# Swapping side chains on a minibinder for a zinc protease

The surface this binder covers on the Zn-dependent protease from Propylenella binzhouense includes an exposed strand edge, a histidine-rich helix and a hydrophobic patch bordered by acidic residues. The binder has 64 residues, forming one strand and three helices.

Target sequence: MSHASGRRPGLPPYRLPSIEDFERMAAAAYGRLPPEFRALTGEIEIRVAELPDRDALEDLGLDDPLDLMGLFEGVGLAHGSSTPFTGAMPNRIWLYRRPILAYWEEHDERIEAIIEHVLIHEIGHHFGLSDDDMEEIEEEAD

Starting binder: QRRRLGYLPDQFSGDTMEESIERILRGLKYVIQNSPEARERYEEIAKNSPEADKGLREVEKLSQ

Modelled complex:
Amino acid sequence: MSHASGRRPGLPPYRLPSIEDFERMAAAAYGRLPPEFRALTGEIEIRVAELPDRDALEDLGLDDPLDLMGLFEGVGLAHGSSTPFTGAMPNRIWLYRRPILAYWEEHDERIEAIIEHVLIHEIGHHFGLSDDDMEEIEEEAD
Amino acid sequence: QRRRLGYLPDQFSGDTMEESIERILRGLKYVIQNSPEARERYEEIAKNSPEADKGLREVEKLSQ
Repeated sequence: MSHASGRRPGLPPYRLPSIEDFERMAAAAYGRLPPEFRALTGEIEIRVAELPDRDALEDLGLDDPLDLMGLFEGVGLAHGSSTPFTGAMPNRIWLYRRPILAYWEEHDERIEAIIEHVLIHEIGHHFGLSDDDMEEIEEEAD
Repeated sequence: QRRRLGYLPDQFSGDTMEESIERILRGLKYVIQNSPEARERYEEIAKNSPEADKGLREVEKLSQ
């Protein structure tokens, strides 16, 4: 039996997954990646926040913070140095709790699957792929 | 130069983890084939990680 909303009169408030729950789910999703794929990511930070920063939204031309579920920040592996850094900023993936929860409330998907999709996509950006690269590379093979 | 690239709601596809990873690895093969600089960076990662080396060799063997 599914519910569109979790709150009912006379019962405790429905509890949504916390930031800490998101951190656990993201770590679990990263841990489920094939070891060879995970090794290719090298050094990468995975962070969770409630909402994207305004400067991130501005850079991406977005008005609604709920439209940004994840973010890659960095030079990435294809264009940066893979040697030990001195003073270099890390490559970083953000998962945004409120946007992901908003998507989850509107769609019949497992929240773990949503988090996994966001994480893997941002790893694609870390590898140096654009959105088009991730969708259209197989067309060239044909 | 640092860049920002995002994930938006209309990008959710319903693909499995395996399907998503396969698409990314095929993209990586393309990037490595067409960018000597990218290939050099990935070869350096592989030098320091036997598992990364296995991954990179498997990427090179993917059919496209």

All structures and binding outcomes here are computed, not measured. Each variant is compared with the parent sequence, the best design so far. Positions refer to the binder, while residues named by letter and number belong to the target.

## 1. Positions 2, 41 and 42

What happens with R to Y at position 2, R to S at position 41 and Y to D at position 42? The arginines touch target M89 and H79, respectively, and the tyrosine lies against L77 and F127.

Prediction: The variant ranks far worse. It cannot be placed reliably on the target, so there are no contacts to explain why.

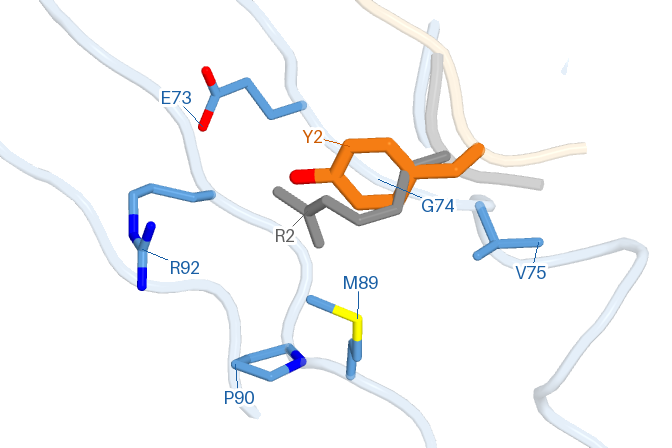
R to Y at position 2 near target G74 and M89, with the old side chain gray, the new one orange and target residues blue. Dashes in these pictures mark polar contacts in a single prediction; the description keeps to bonds found in a majority of the models.

## 2. Positions 42, 45 and 64

What about Y to K at position 42, I to L at position 45 and Q to R at position 64? The tyrosine and isoleucine share target L77; the glutamine has no steady partner.

Prediction: This is a poorer predicted binder. The pose shifts, with lysine pairing with E36 and leucine meeting A39. A charge may be unwelcome beside hydrophobic L77.

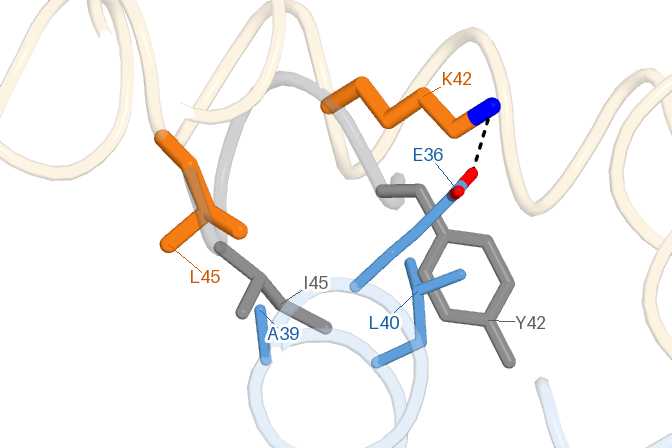
Y to K at position 42 and I to L at position 45 near target E36, A39 and L40, with the old binder overlaid on the new pose.

## 3. Positions 2, 4 and 23

How do R to V at position 2, R to Y at position 4 and R to E at position 23 fare? Position 2 touches target G74 and M89, position 4 forms salt bridges with D59 and E73, and position 23 grazes E138.

Prediction: They rank worse. Valine keeps G74, tyrosine packs without the salt bridges, and glutamate finds no partner. Losing positive charge near acidic residues probably hurts.

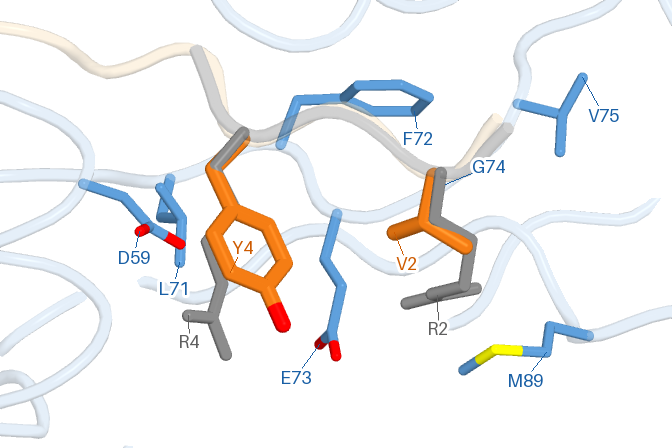
R to Y at position 4 and R to V at position 2 near target D59, E73 and G74.

## 4. Positions 5, 23 and 30

What follows from L to E at position 5, R to K at position 23 and Y to K at position 30? Leucine rests on target H125, arginine brushes E138, and tyrosine makes no lasting contact.

Prediction: The variant ranks better and becomes the parent sequence. Glutamate keeps leucine's contacts, while the lysines at 23 and 30 form salt bridges with E138 and E136, a plausible source of the gain.

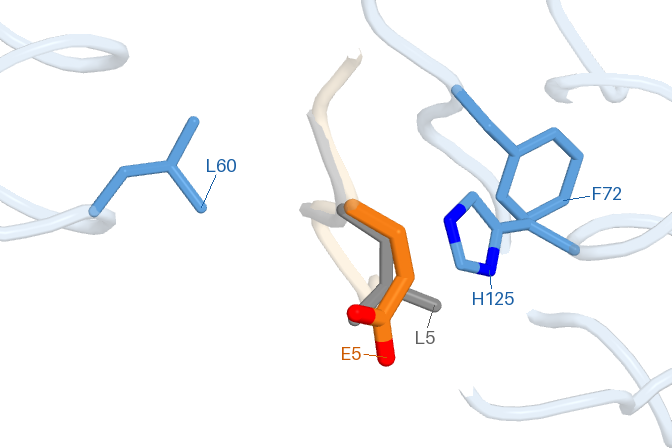
L to E at position 5 near target F72 and H125.

## 5. Positions 8 and 12

What do L to P at position 8 and F to M at position 12 do? Leucine skims target D67 and M69; phenylalanine nestles among Y103, E109, I114 and H117.

Prediction: The result is a poorer predicted binder. Proline stays peripheral, and methionine trades E109 for M69. The pocket may prefer a ring, or proline may strain the loop.

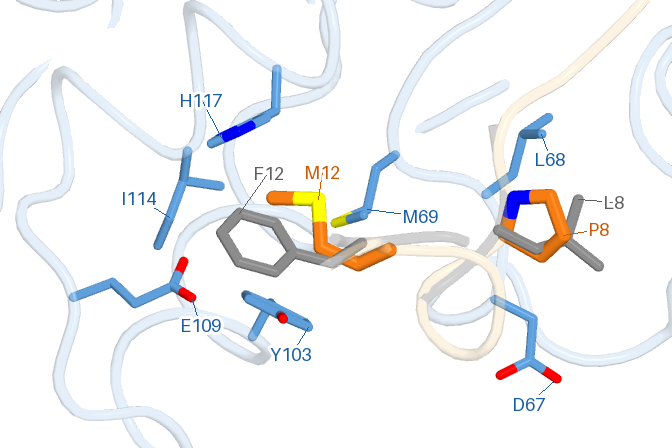
F to M at position 12 and L to P at position 8 near target M69, Y103 and H117.

## 6. Positions 7, 13 and 27

How about Y to V at position 7, S to N at position 13 and G to A at position 27? Tyrosine lies against target M69, V118 and H121, while serine and glycine make only glancing contact.

Prediction: This ranks far worse. Valine preserves the backbone hydrogen bonds, asparagine bonds to E138 and alanine meets L129. The contacts do not explain the drop, though valine may underfill the site.

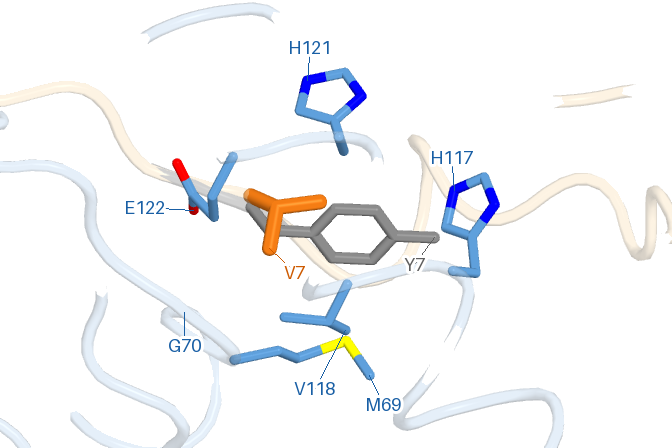
Y to V at position 7 near target M69, V118 and H121.

## 7. Positions 5, 28 and 30

What comes of E to Y at position 5, L to Y at position 28 and K to A at position 30? The old residues contact target H125, F127 and E136, respectively.

Prediction: A much poorer predicted binder emerges. The tyrosines add packing with F72 and L40, but the salt bridges to E136 and E138 disappear. Those losses or crowding at position 28 could be responsible.

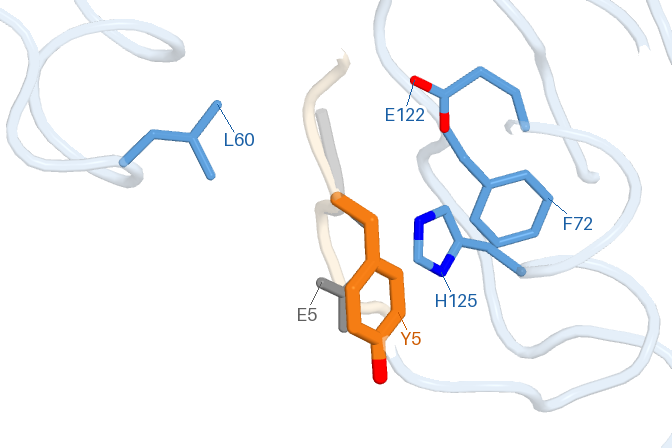
E to Y at position 5 near target F72 and H125.

## 8. Positions 7, 37 and 52

Where do Y to R at position 7, E to R at position 37 and A to M at position 52 lead? Tyrosine pairs its backbone with target M69 and G70, glutamate grazes H79, and alanine touches A39.

Prediction: The variant ranks far worse. Position 7 abandons its strand pairing for a salt bridge with E135, and the proline at 9 loses its packing. A charge at 7 probably suits the largely nonpolar site badly.

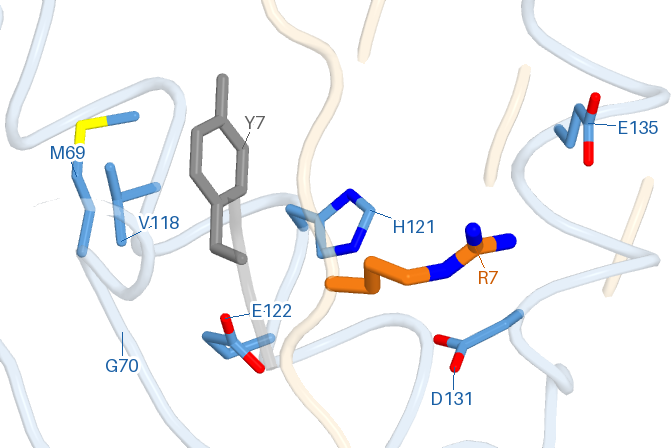
Y to R at position 7 near target M69, H121 and E135.

## 9. Positions 24, 51 and 58

What is the effect of I to Y at position 24, E to I at position 51 and E to L at position 58? Isoleucine sits against target F37, G124 and F127, and both glutamates lie near E36.

Prediction: This is a far poorer predicted binder. Although position 58 sheds a like-charge contact, tyrosine leaves F37 and F127 for I120 and H121, suggesting it is too large for isoleucine's niche.

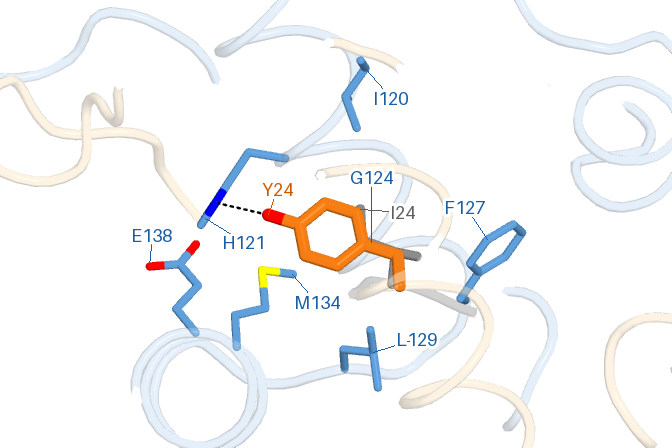
I to Y at position 24 near target I120, H121 and F127.

## 10. Positions 1, 5 and 59

How do Q to M at position 1, E to Y at position 5 and V to L at position 59 compare? Glutamate lies on target H125; the other two hardly reach the target.

Prediction: The ranking is about level, and the parent sequence stays. Tyrosine adds packing with F72, S130 and D131. Its tolerance here suggests that variant 7 suffered from its other swaps.

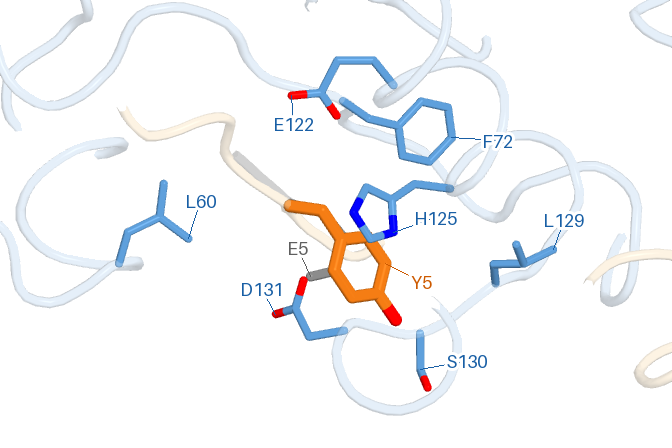
E to Y at position 5 near target H125, S130 and D131.

## 11. Positions 3, 11 and 45

What happens with R to W at position 3, Q to D at position 11 and I to L at position 45? Arginine pairs its backbone with target G74, glutamine hydrogen-bonds to H121 and D131, and isoleucine brushes L40.

Prediction: The combination ranks worse. Tryptophan gains F72 and leucine settles on L40, but aspartate loses both of glutamine's hydrogen bonds, perhaps because acidic D131 repels it.

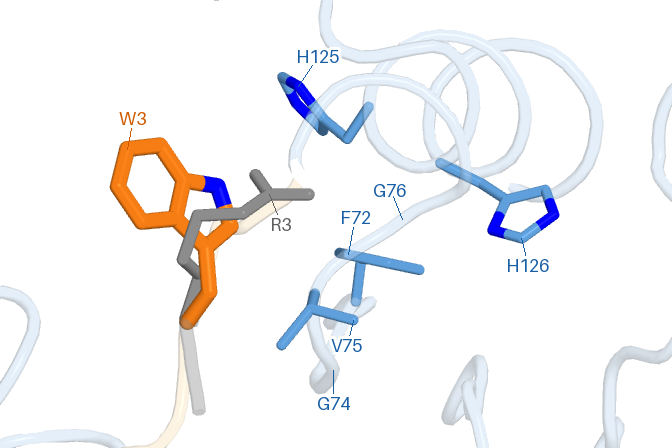
R to W at position 3 near target F72 and G74.

## 12. Positions 12, 17 and 31

What about F to Y at position 12, M to R at position 17 and V to I at position 31? Phenylalanine touches target Y103 and E109, methionine lies along E116 and I120, and valine skims L129.

Prediction: This better predicted binder becomes the parent sequence. Tyrosine hydrogen-bonds to E109, arginine forms a salt bridge with E116, and the larger isoleucine rests on G128 and L129. Any of these might contribute.

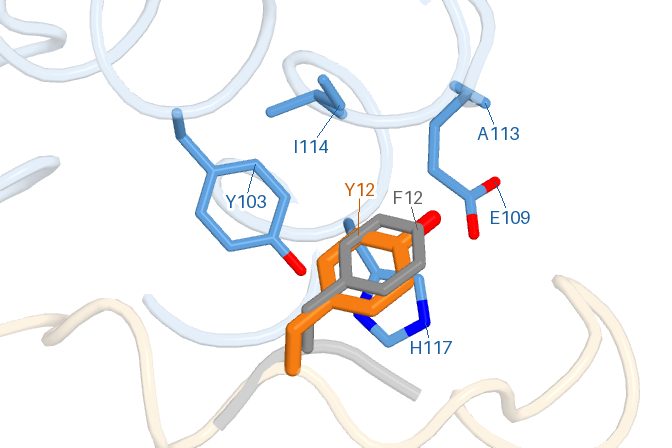
F to Y at position 12 near target Y103, E109 and H117.

## 13. Positions 6, 12 and 56

What do G to D at position 6, Y to H at position 12 and L to W at position 56 bring? Glycine lies close to target E122, H125 and D131, tyrosine bonds to E109, and leucine grazes L40.

Prediction: They rank far worse. Histidine and tryptophan keep the old contacts, so suspicion falls on aspartate, which puts a negative charge into tight quarters beside D131.

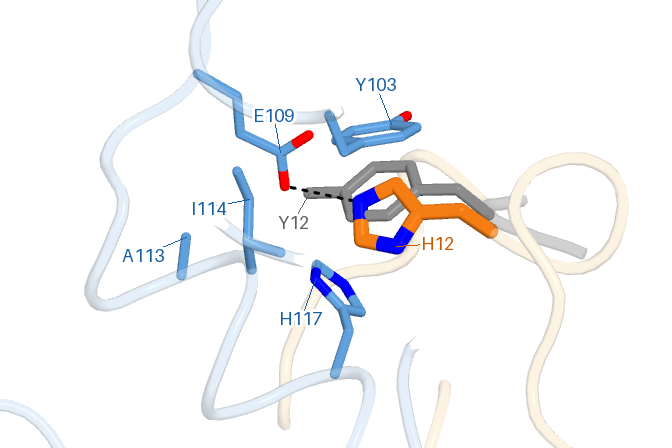
Y to H at position 12 near target Y103, E109 and H117.

## 14. Positions 2 and 30

How do R to Y at position 2 and K to Y at position 30 fare? Arginine hydrogen-bonds to the target backbone at M89 and P90; lysine now only brushes E136.

Prediction: Little changes, so the parent sequence is kept. Position 2 bonds to E73 instead, possibly compensating, while position 30 has no steady partner. The E138 salt bridge also goes, without evident cost.

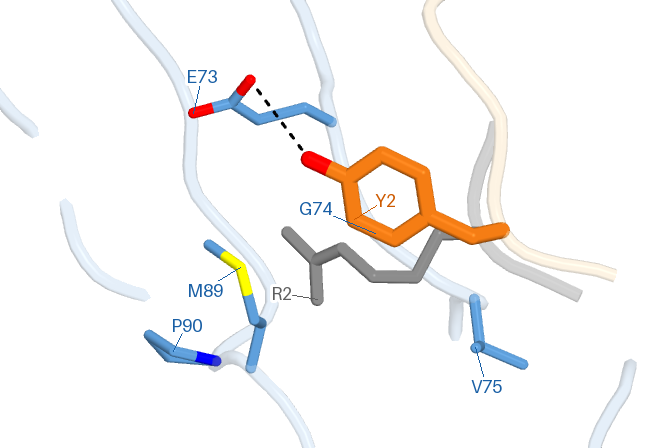
R to Y at position 2 near target E73, G74 and M89.

## 15. Positions 4, 5 and 21

What follows from R to F at position 4, E to K at position 5 and I to L at position 21? Arginine bridges target D59 and E73, glutamate pairs its backbone with F72, and isoleucine touches P34 and F37.

Prediction: The variant roughly ties and is not carried forward. Leucine keeps both contacts. The strand appears to slip by one residue, with phenylalanine pairing with F72 and the arginine at 3 taking over D59, which may cushion the change.

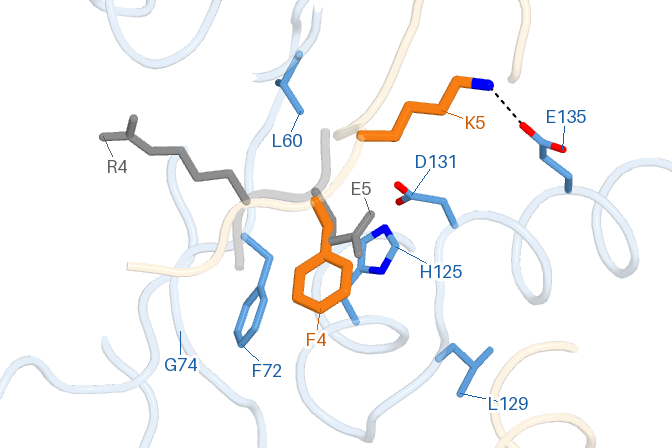
R to F at position 4 and E to K at position 5 near target F72, H125 and D131.

## 16. Positions 7 and 42

What comes of Y to M at position 7 and Y to L at position 42? The first tyrosine contacts target M69, V118 and H121, the second L77 and F127.

Prediction: The pair ranks better and enters the parent sequence. Methionine keeps the strand pairing and reaches H117, leucine holds L77, and positions 5 and 6 gain hydrogen bonds to H125. A long, flexible, nonpolar side chain may help seat the strand, though neither swap is tested alone.

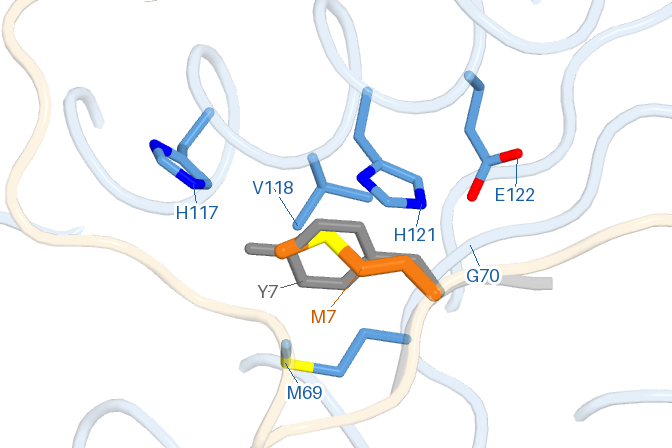
Y to M at position 7 near target M69, H117 and H121.

## 17. Positions 9, 12 and 21

Where do P to E at position 9, Y to H at position 12 and I to M at position 21 lead? Proline touches target D67 and Y103, tyrosine Y103 and I114, and isoleucine P34 and F37.

Prediction: This is a poorer predicted binder. Histidine gains hydrogen bonds but loses I114, and methionine adds I120. Glutamate gives up Y103 and sits beside acidic D67, a likely penalty.

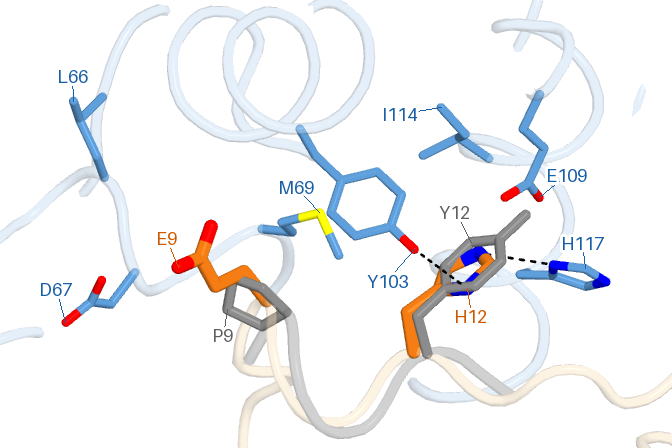
Y to H at position 12 and P to E at position 9 near target D67, Y103 and E109.

## What this target wants

The best design is variant 16, which also carries the swaps from variants 4 and 12 and ranks far better than the start.

Final binder: QRRREGMLPDQYSGDTREESIEKILRGLKKIIQNSPEARERLEEIAKNSPEADKGLREVEKLSQ

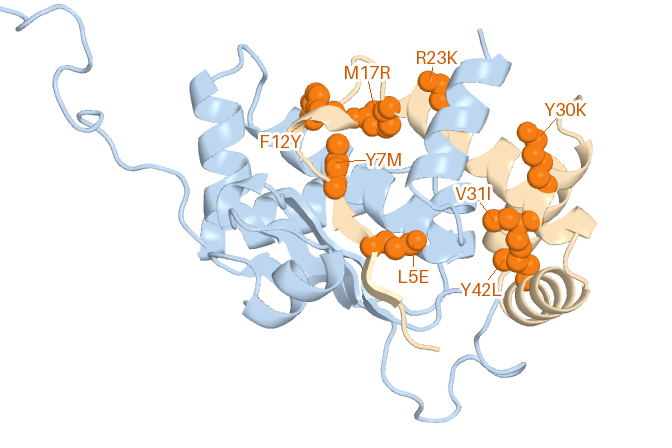
The final complex, with the target pale blue, the binder pale orange and side chains that differ from the start as orange spheres.

The predictions favor a binder strand, positions 3 to 7, paired with the target edge from M69 to G74. They favor a long, uncharged side chain at 7 and phenylalanine or tyrosine at 12. Aliphatic residues at 21, 24, 28 and 31 cover the patch around F37, F127 and L129, and leucine at 42 meets L77. Positive charges at 4, 17 and 23 complement D59, E116 and E138, although the E138 bridge seems dispensable. Positions 2, 5 and 30 look tolerant.

Because the swaps come in groups, the cautions are inferences. The predictions disfavor charges at 7 or 42, valine at 7, bulky rings at 24 or 28, and acidic residues at 6, 9 or 11, close to the target's own aspartates.